A glutamate on one strand of the target draws an unusual amount of attention from the starting antibody: neighbouring heavy-chain residues press against it, hydrogen-bond to it and pair with its charge. The target is a DUF4864 domain-containing protein from Rhodocytophaga, and the binder is an Fv made of a VH and a VL domain.

Target sequence: MLIHLSIDQPMPSPDILPQQVVAIQLKALQDNDETNTGISITFNFAAPDNKAYTGPLDKFIQLVKNPVYAPLLNFKKCEVNKIHIEGDEAQQIVIITDQTGKKSAFLFSLSKQQNGPYQNCWMTDSVIRLAYEDKLVKA

Starting Fv: VH: EVQLQQSGPELVKPGASVKMSCKASGYTFKNTISNWVKQSHGKSLEWIGRIIHKLGLEFYNQKFKGKATLTVDKSSRTAHMELRSLTSADSALYFCVRVPHGDDQIFDYWGQGTTVTVSS VL: DILLTQSPAILSVSPGERVSFSCRASQSVDDFLHWYQQRTNGSPRLVIKYASELASGIPSRFSGSGSGTDFTLSINSVESEDIADYYCQQVYEEPPTFGGGTKLEIK

Predicted structure:
Amino acid sequence: MLIHLSIDQPMPSPDILPQQVVAIQLKALQDNDETNTGISITFNFAAPDNKAYTGPLDKFIQLVKNPVYAPLLNFKKCEVNKIHIEGDEAQQIVIITDQTGKKSAFLFSLSKQQNGPYQNCWMTDSVIRLAYEDKLVKA
Amino acid sequence: EVQLQQSGPELVKPGASVKMSCKASGYTFKNTISNWVKQSHGKSLEWIGRIIHKLGLEFYNQKFKGKATLTVDKSSRTAHMELRSLTSADSALYFCVRVPHGDDQIFDYWGQGTTVTVSS
Amino acid sequence: DILLTQSPAILSVSPGERVSFSCRASQSVDDFLHWYQQRTNGSPRLVIKYASELASGIPSRFSGSGSGTDFTLSINSVESEDIADYYCQQVYEEPPTFGGGTKLEIK
């Protein structure tokens, strides 16, 4: 059974590859608007343990708008490295260029859920900011 | 109950190198990142660097570039730190620290520490 | 590097008293500030995360407050097991840095 209202906001699915999970979140954050729809979409892909720590959504919005993570919002462009997948775990480095031209680096860590309502879906366990260095573009 | 087991104390001569290890027991976190911290004289804490195990990607505090080298053995999931060209200033307690997934900025899991004593 | 200045270097209090630890940052670290306890011969143990969130397994007598540049760790009724060194840590930017520590003693 398909629910058309859920199609307007992306949700986890076993058919979505981990690099696609990252790409969905990056596009949503880039297009985030004054109603914070992009952050809401990003939160949909936060793994249950991540949601338990970073949620509810209002708290998550504050975390994303913090100066450490704010470069992910409405950025000018992004560059992603090849995703590294080992079993049910994955990591991908993302380079953000903000509207001022400043570069920031982030590590997305994901896992495939083993149980619960999102079983077999790739979801985001964490996003951490890394010191930007030229070597990260090649990693 | 994650326990980080570090290799035993080291007594070394100036100019030598030492390599210490850190391994989780009882439980393995996903997408492991290891940090290393120096504690001098039992008080001063300094971050040395971190390594992302899956990527083999290292980040160093500028103060420790050229002094410390971080590596991982992915098959045993063991993190290593090598200190080179040792001097008495390197005598300290060295901790490995792992961060919980989802809280990458929190140093929640500390090893017991490896004491390095540099004496002539 | 962001400098964290902890004061005083030593706090000496009687059992049951309230004590407060101060940490001042050289620039704003927002709420990206953690507090650790280190008992003699022990490893650091997380007490407060993100300025005010109590870490798992830490007694409710511990609390944290502050944001920006000025942070406080408080123990509202000191017990003998609280004798330790206390460190603040910023994780706002790399390298993460620690304060010089405050030693808690019981008179």

Numbering runs sequentially along each chain and follows no antibody scheme. Residues marked VH or VL belong to the binder, and all others to the target. Every structure and effect described here is computed, and none has been confirmed by experiment.

The glutamate is Glu89, and it is met by VH Lys30, VH Asn31 and VH Lys54. Nearby, CDR-H2 lays hydrophobic side chains over Ile93, Leu107, Leu130 and Leu136. CDR-H3 lies against Asp125, Ile128 and the helical Tyr53, while VL reaches Tyr53, Lys59 and the loop from Asn66 to Tyr69. Each variant makes one substitution in the reference, meaning the best design so far, which at first is the starting Fv.

Predicted binding strength for the VH G102H variant is far lower than for the reference. VH Gly102, in CDR-H3, forms a backbone-to-backbone hydrogen bond with Asp125. With histidine there, the complex cannot be placed reliably, so there are no new contacts to read. Glycine allows close approaches and unusual backbone angles, and this version of the loop may depend on that freedom.

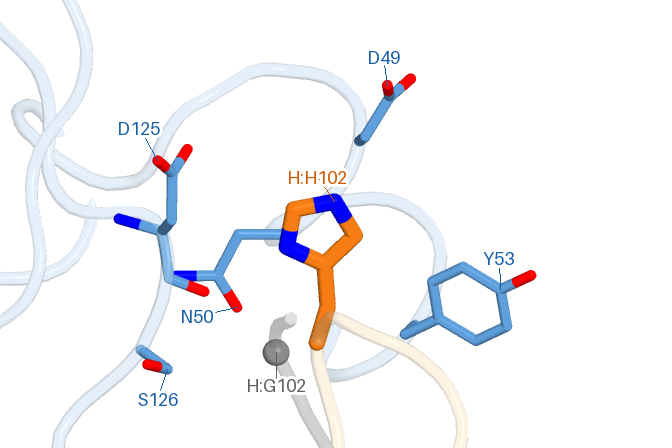
VH G102H beside Asp49, Tyr53 and Asp125, with the old side chain in gray, the new one in orange and target residues in blue, as in all the close-ups. Only one of the repeated predictions is pictured each time, with dashes for its possible hydrogen bonds; the text follows the consensus of the predictions, so the two can differ.

For VH H101K, predicted affinity is sharply down. VH His101, also in CDR-H3, rests against Asp125. A lysine might seem a natural partner for an aspartate, yet the variant yields no trustworthy binding geometry. The compact ring of histidine may fit here in a way that a long, flexible cation cannot.

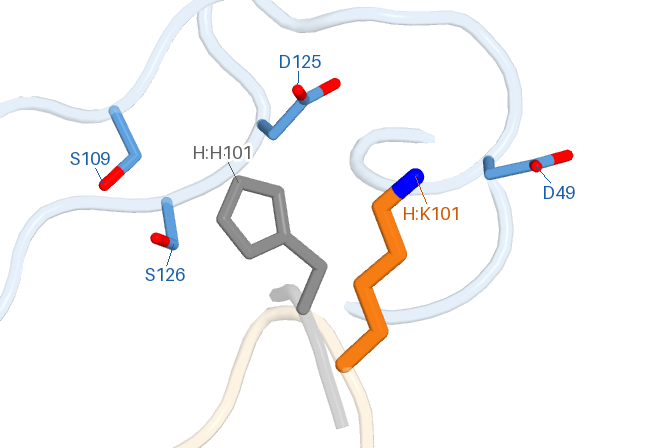
VH H101K with Asp49, Ser109, Asp125 and Ser126.

The binder bearing VH D104P is predicted to outperform the reference. VH Asp104 in CDR-H3 lies against Ile128, a hydrophobic neighbour that offers its charge nothing. Proline keeps that contact and adds Ser126. Its nonpolar ring is a more natural match for isoleucine, it restricts the backbone, and it removes a negative charge from a loop that faces Asp125. Any of these could contribute. VH D104P is carried forward, and this variant becomes the reference.

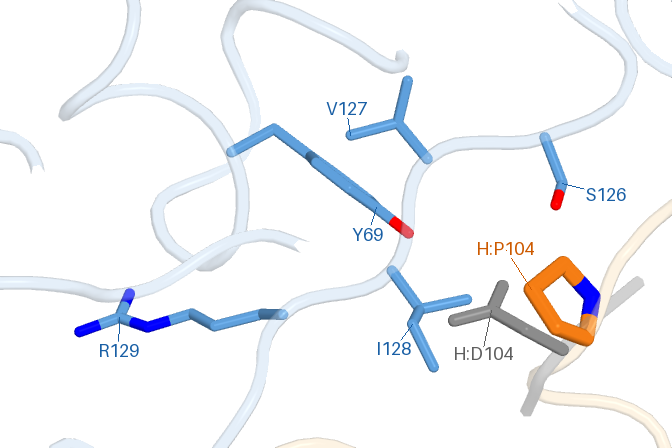
VH D104P with Tyr69, Ser126 and Ile128.

The modelled grip of the VH N31L variant on the target loosens greatly. In the reference, VH Asn31 of CDR-H1 hydrogen-bonds to the backbone of Ala90 and Leu110, uses its own backbone to bond with Glu89 and Gln91, and sits against Gln91 and Ser109. The leucine variant has no dependable docked structure. Leucine is close to asparagine in size but lacks the amide, so it would probably leave those target backbone groups covered and without partners.

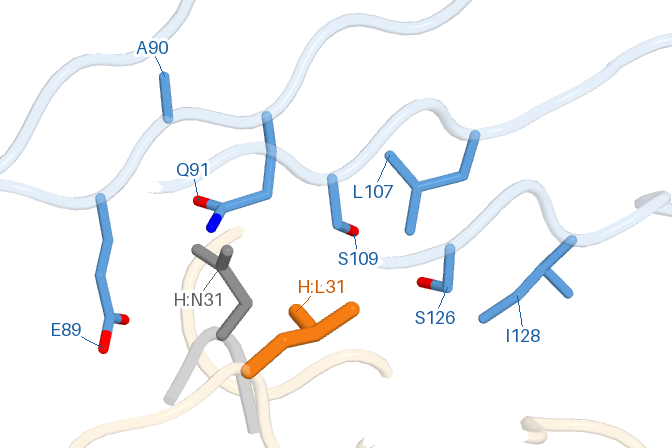
VH N31L among Glu89, Ala90, Gln91 and Ser109.

Given VH I52Y, the model expects much diminished binding. VH Ile52 in CDR-H2 nestles against Leu107 and Leu130, an aliphatic side chain on an aliphatic patch. With tyrosine, the placement of the antibody becomes uncertain. A likely explanation is that the long, rigid ring and its hydroxyl do not fit the space that isoleucine fills.

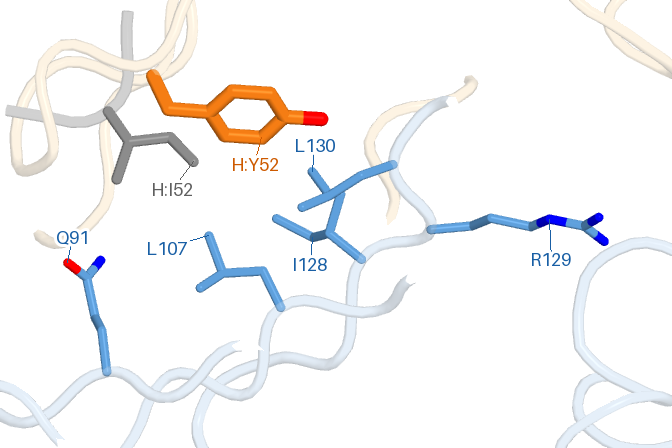
VH I52Y with Gln91, Leu107, Ile128 and Leu130.

Binding strength for the VH L55Y variant is computed to be far below that of the reference. VH Leu55, further along CDR-H2, covers His84 and Ile93 on the target's strands. Again the prediction settles on no convincing complex. Although tyrosine could in principle stack with a histidine, the result suggests that this spot also has little room for a larger side chain.

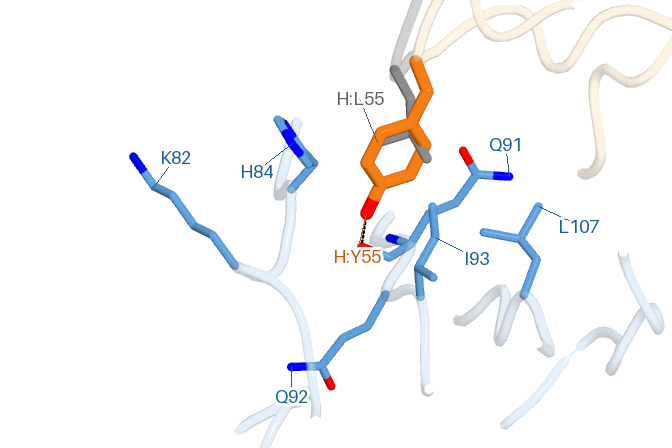
VH L55Y with His84, Gln91, Ile93 and Leu107.

With VH K54I, predicted affinity drops steeply. VH Lys54 in CDR-H2 forms salt bridges with Glu86 and Glu89 and lies along His84, Ala90 and Gln91. Isoleucine still touches His84, Glu86 and Gln91, and its backbone hydrogen-bonds to His84, but the salt bridges are gone. The change also spreads: VH Asn31 loses its backbone bond to Gln91 and gains a hydrogen bond to Asp125, while VH His101 loses a hydrogen bond to Asp49 that it makes in the reference. Nonpolar contact appears to be a poor replacement for a positive charge beside these glutamates.

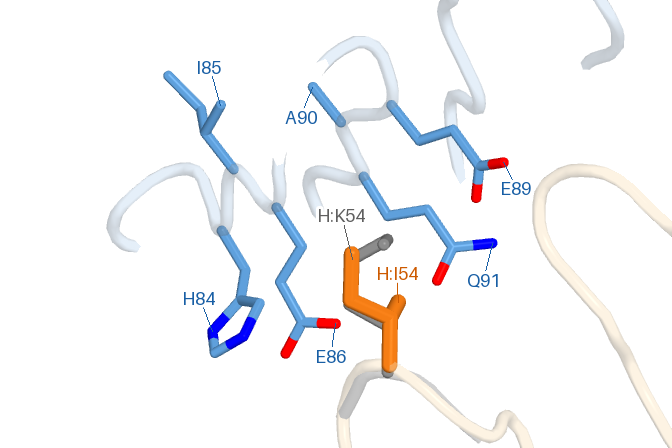
VH K54I with His84, Glu86, Glu89 and Gln91.

The binder bearing VH K54G is expected to underperform the reference. Glycine gives up the salt bridges and all the side-chain packing of lysine, leaving only a backbone hydrogen bond to His84. VH Asn31 also loses its bonds to Gln91 and to the Ala90 backbone. Both replacements at this position remove the charge and disturb CDR-H1, which suggests that the lysine helps hold this whole region in register. The contacts do not settle why glycine costs less than isoleucine, though a branched, greasy group among carboxylates may be worse than an empty space.

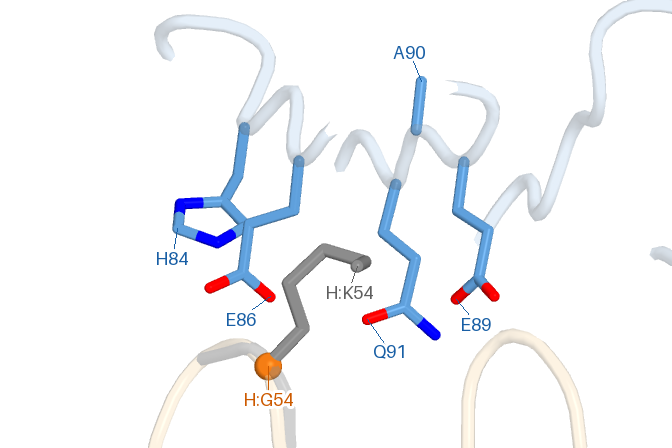
VH K54G with His84, Glu86, Glu89, Ala90 and Gln91.

The modelled grip of the VH G102H variant, now made in the reference containing VH Pro104, tightens greatly. In this background VH Gly102 only grazes Asp125, so it no longer has the backbone hydrogen bond to lose. Histidine reaches Asp49 and Tyr53, and its polar, aromatic ring suits both a carboxylate and a tyrosine. VH His101 gains a backbone hydrogen bond to Ser126, while VH Asp103 gives up its contact with Tyr53.

The same substitution was strongly disfavoured in the starting Fv, and the two backgrounds differ only by VH D104P. The proline plausibly reshapes CDR-H3 so that a side chain at position 102 has somewhere to go. A substitution can therefore be worth retesting once its neighbours change. VH G102H is kept, and the reference now carries VH G102H/D104P.

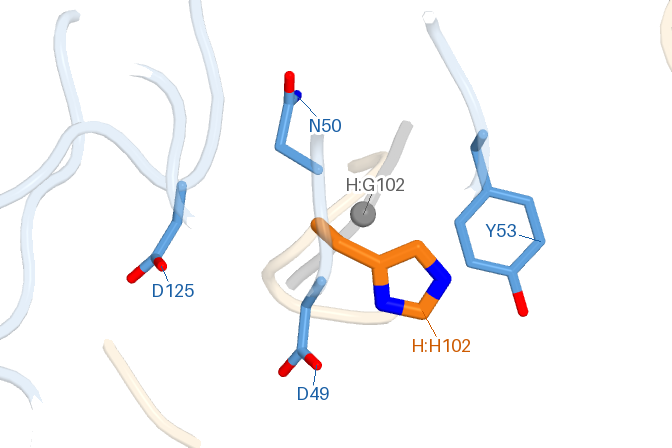
VH G102H with Asp49, Asn50, Tyr53 and Asp125.

Given VL F32Y, the model expects essentially unaltered binding. VL Phe32 in CDR-L1 leans on Asn66, Val68 and Tyr69 in a target loop. Tyrosine retains Asn66 and Val68 but loses Tyr69, and its hydroxyl finds no hydrogen-bond partner on the target. The contact with Tyr69 seems to matter little, and the reference keeps its phenylalanine.

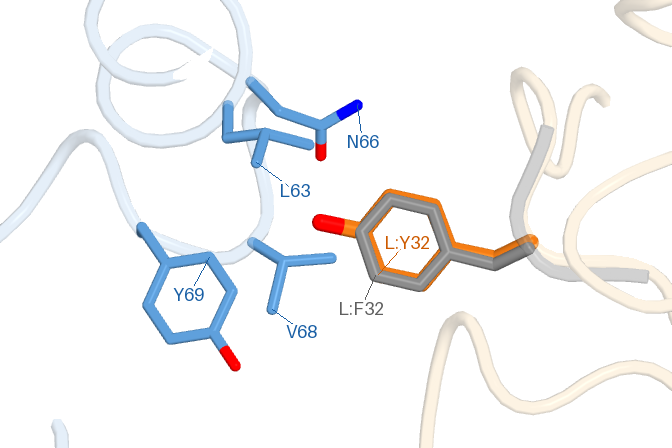
VL F32Y with Asn66, Val68 and Tyr69.

Predicted binding strength for the VH H101K variant, tested on the current reference, is far lower than without it. VH His101 now hydrogen-bonds to Asp49, lies against Asp125 and bonds through its backbone to Ser126. Lysine keeps only the Asp125 contact and forms no salt bridge. Elsewhere, VH Asn31 loses its backbone bond to Gln91 and its contact with Ser109, and VH Lys54 no longer lies against Glu89. New contacts from VH Asn31 to Glu89 and from VL Tyr92 to Pro67 do not compensate. Lysine is disfavoured in both backgrounds, so the shape and bonding geometry of histidine probably count for more here than a full positive charge.

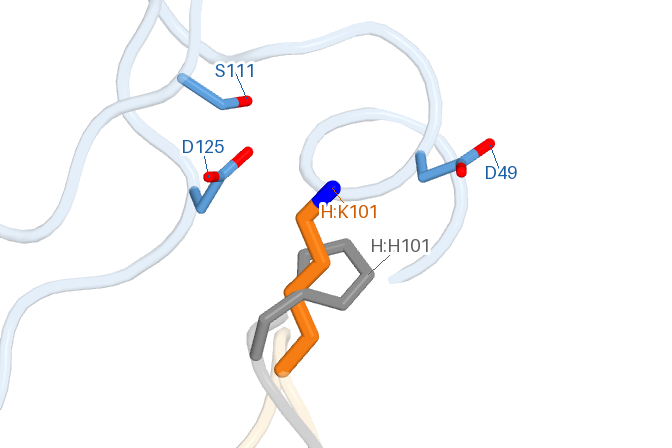
VH H101K with Asp49, Ser111 and Asp125.

For VL Y92F, predicted affinity stays about flat. VL Tyr92 in CDR-L3 rests on Val68, and phenylalanine does the same. The hydroxyl appears dispensable, as one would expect when the partner is a nonpolar valine. With no clear gain, the substitution is not adopted.

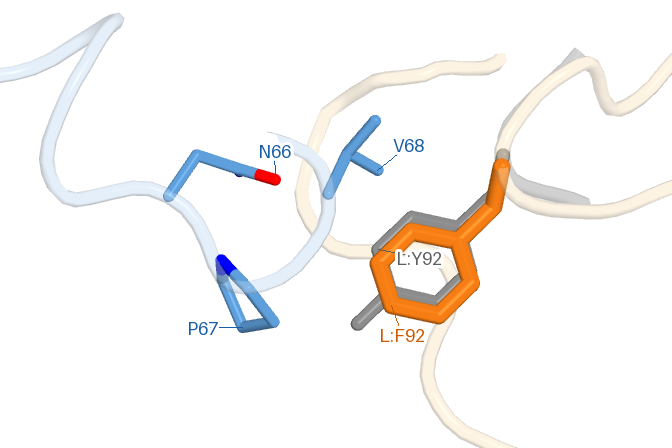
VL Y92F with Asn66, Pro67 and Val68.

The binder bearing VH N31K is predicted to fall far short of the reference. VH Asn31 still ties together Glu89, Ala90, Gln91 and Leu110 through hydrogen bonds, and with lysine no credible arrangement of the complex emerges. The nearby glutamate might invite a positive charge, but lysine is longer than asparagine and its side chain cannot accept a hydrogen bond. Since leucine is also disfavoured, the position seems to call for a short amide that can pair with the target's backbone.

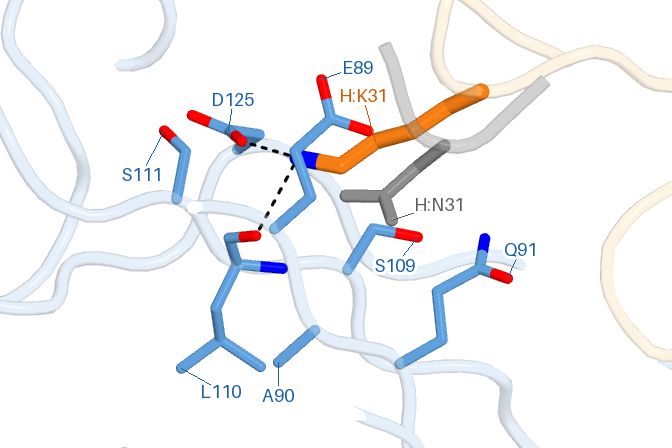
VH N31K among Glu89, Ala90, Gln91, Ser109 and Leu110.

The modelled grip of the VL F32M variant neither tightens nor loosens appreciably. Where VL Phe32 touches Asn66, Val68 and Tyr69, methionine touches only Val68. That valine is the one partner shared by phenylalanine, tyrosine and methionine, so covering it may be all that this position needs to do. The reference is unchanged.

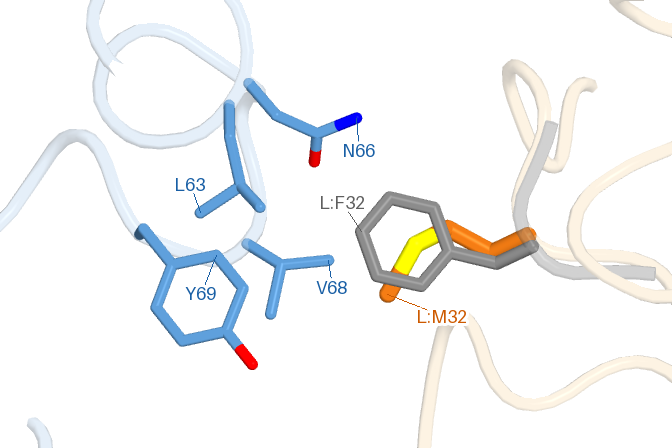
VL F32M with Leu63, Asn66, Val68 and Tyr69.

Given VL Y92Q, the model expects diminished binding. Glutamine contacts Val68 just as VL Tyr92 does, so the identity of the partner does not explain the loss. Because phenylalanine is tolerated, a reasonable inference is that a broad, nonpolar ring covers the valine better than a flexible, polar amide.

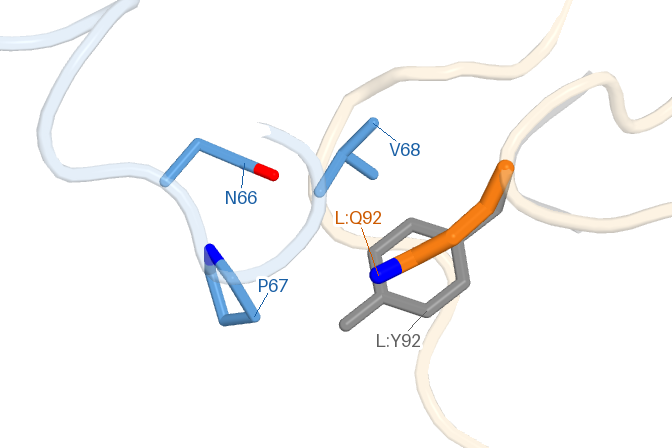
VL Y92Q with Asn66, Pro67 and Val68.

The best design overall is VH G102H/D104P with VL unchanged. It is predicted to bind far better than the starting Fv, and its interface is modelled with confidence.

Final Fv: VH: EVQLQQSGPELVKPGASVKMSCKASGYTFKNTISNWVKQSHGKSLEWIGRIIHKLGLEFYNQKFKGKATLTVDKSSRTAHMELRSLTSADSALYFCVRVPHHDPQIFDYWGQGTTVTVSS VL: DILLTQSPAILSVSPGERVSFSCRASQSVDDFLHWYQQRTNGSPRLVIKYASELASGIPSRFSGSGSGTDFTLSINSVESEDIADYYCQQVYEEPPTFGGGTKLEIK

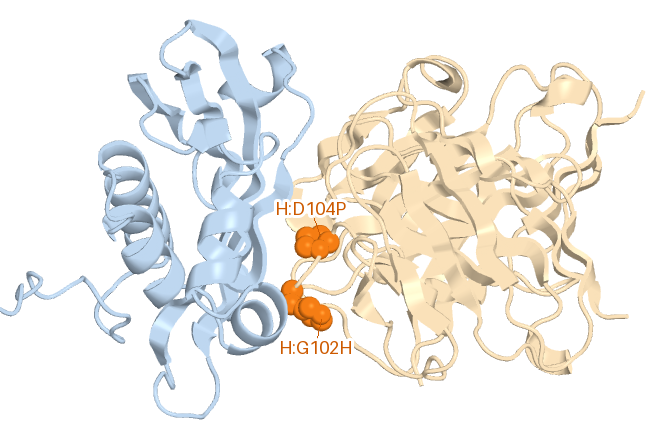
The whole final complex, with the target in pale blue, the binder in pale orange and the side chains that differ from the start as orange spheres.

On the target's strands, the predictions favor a short amide at VH 31 to bond with the backbone of Ala90 and Leu110, and a lysine at VH 54 to pair with Glu86 and Glu89. Moderately sized aliphatic side chains suit VH 52, against Leu107 and Leu130, and VH 55, against His84 and Ile93. In CDR-H3 they favor histidine at VH 101 for Asp49 and Asp125, proline at VH 104 over Ser126 and Ile128, and histidine at VH 102 against Asp49 and Tyr53, the last only with that proline in place. The VL contacts around Val68 are more forgiving: phenylalanine, tyrosine or methionine serves at VL 32, and either tyrosine or phenylalanine at VL 92.

The predictions argue against tyrosine at VH 52 or VH 55, leucine at VH 31, removing the charge at VH 54 and glutamine at VL 92. They also discourage placing lysine at VH 31 or VH 101 merely because an acidic residue is close, since this target appears to reward charge only where the side chain also fits.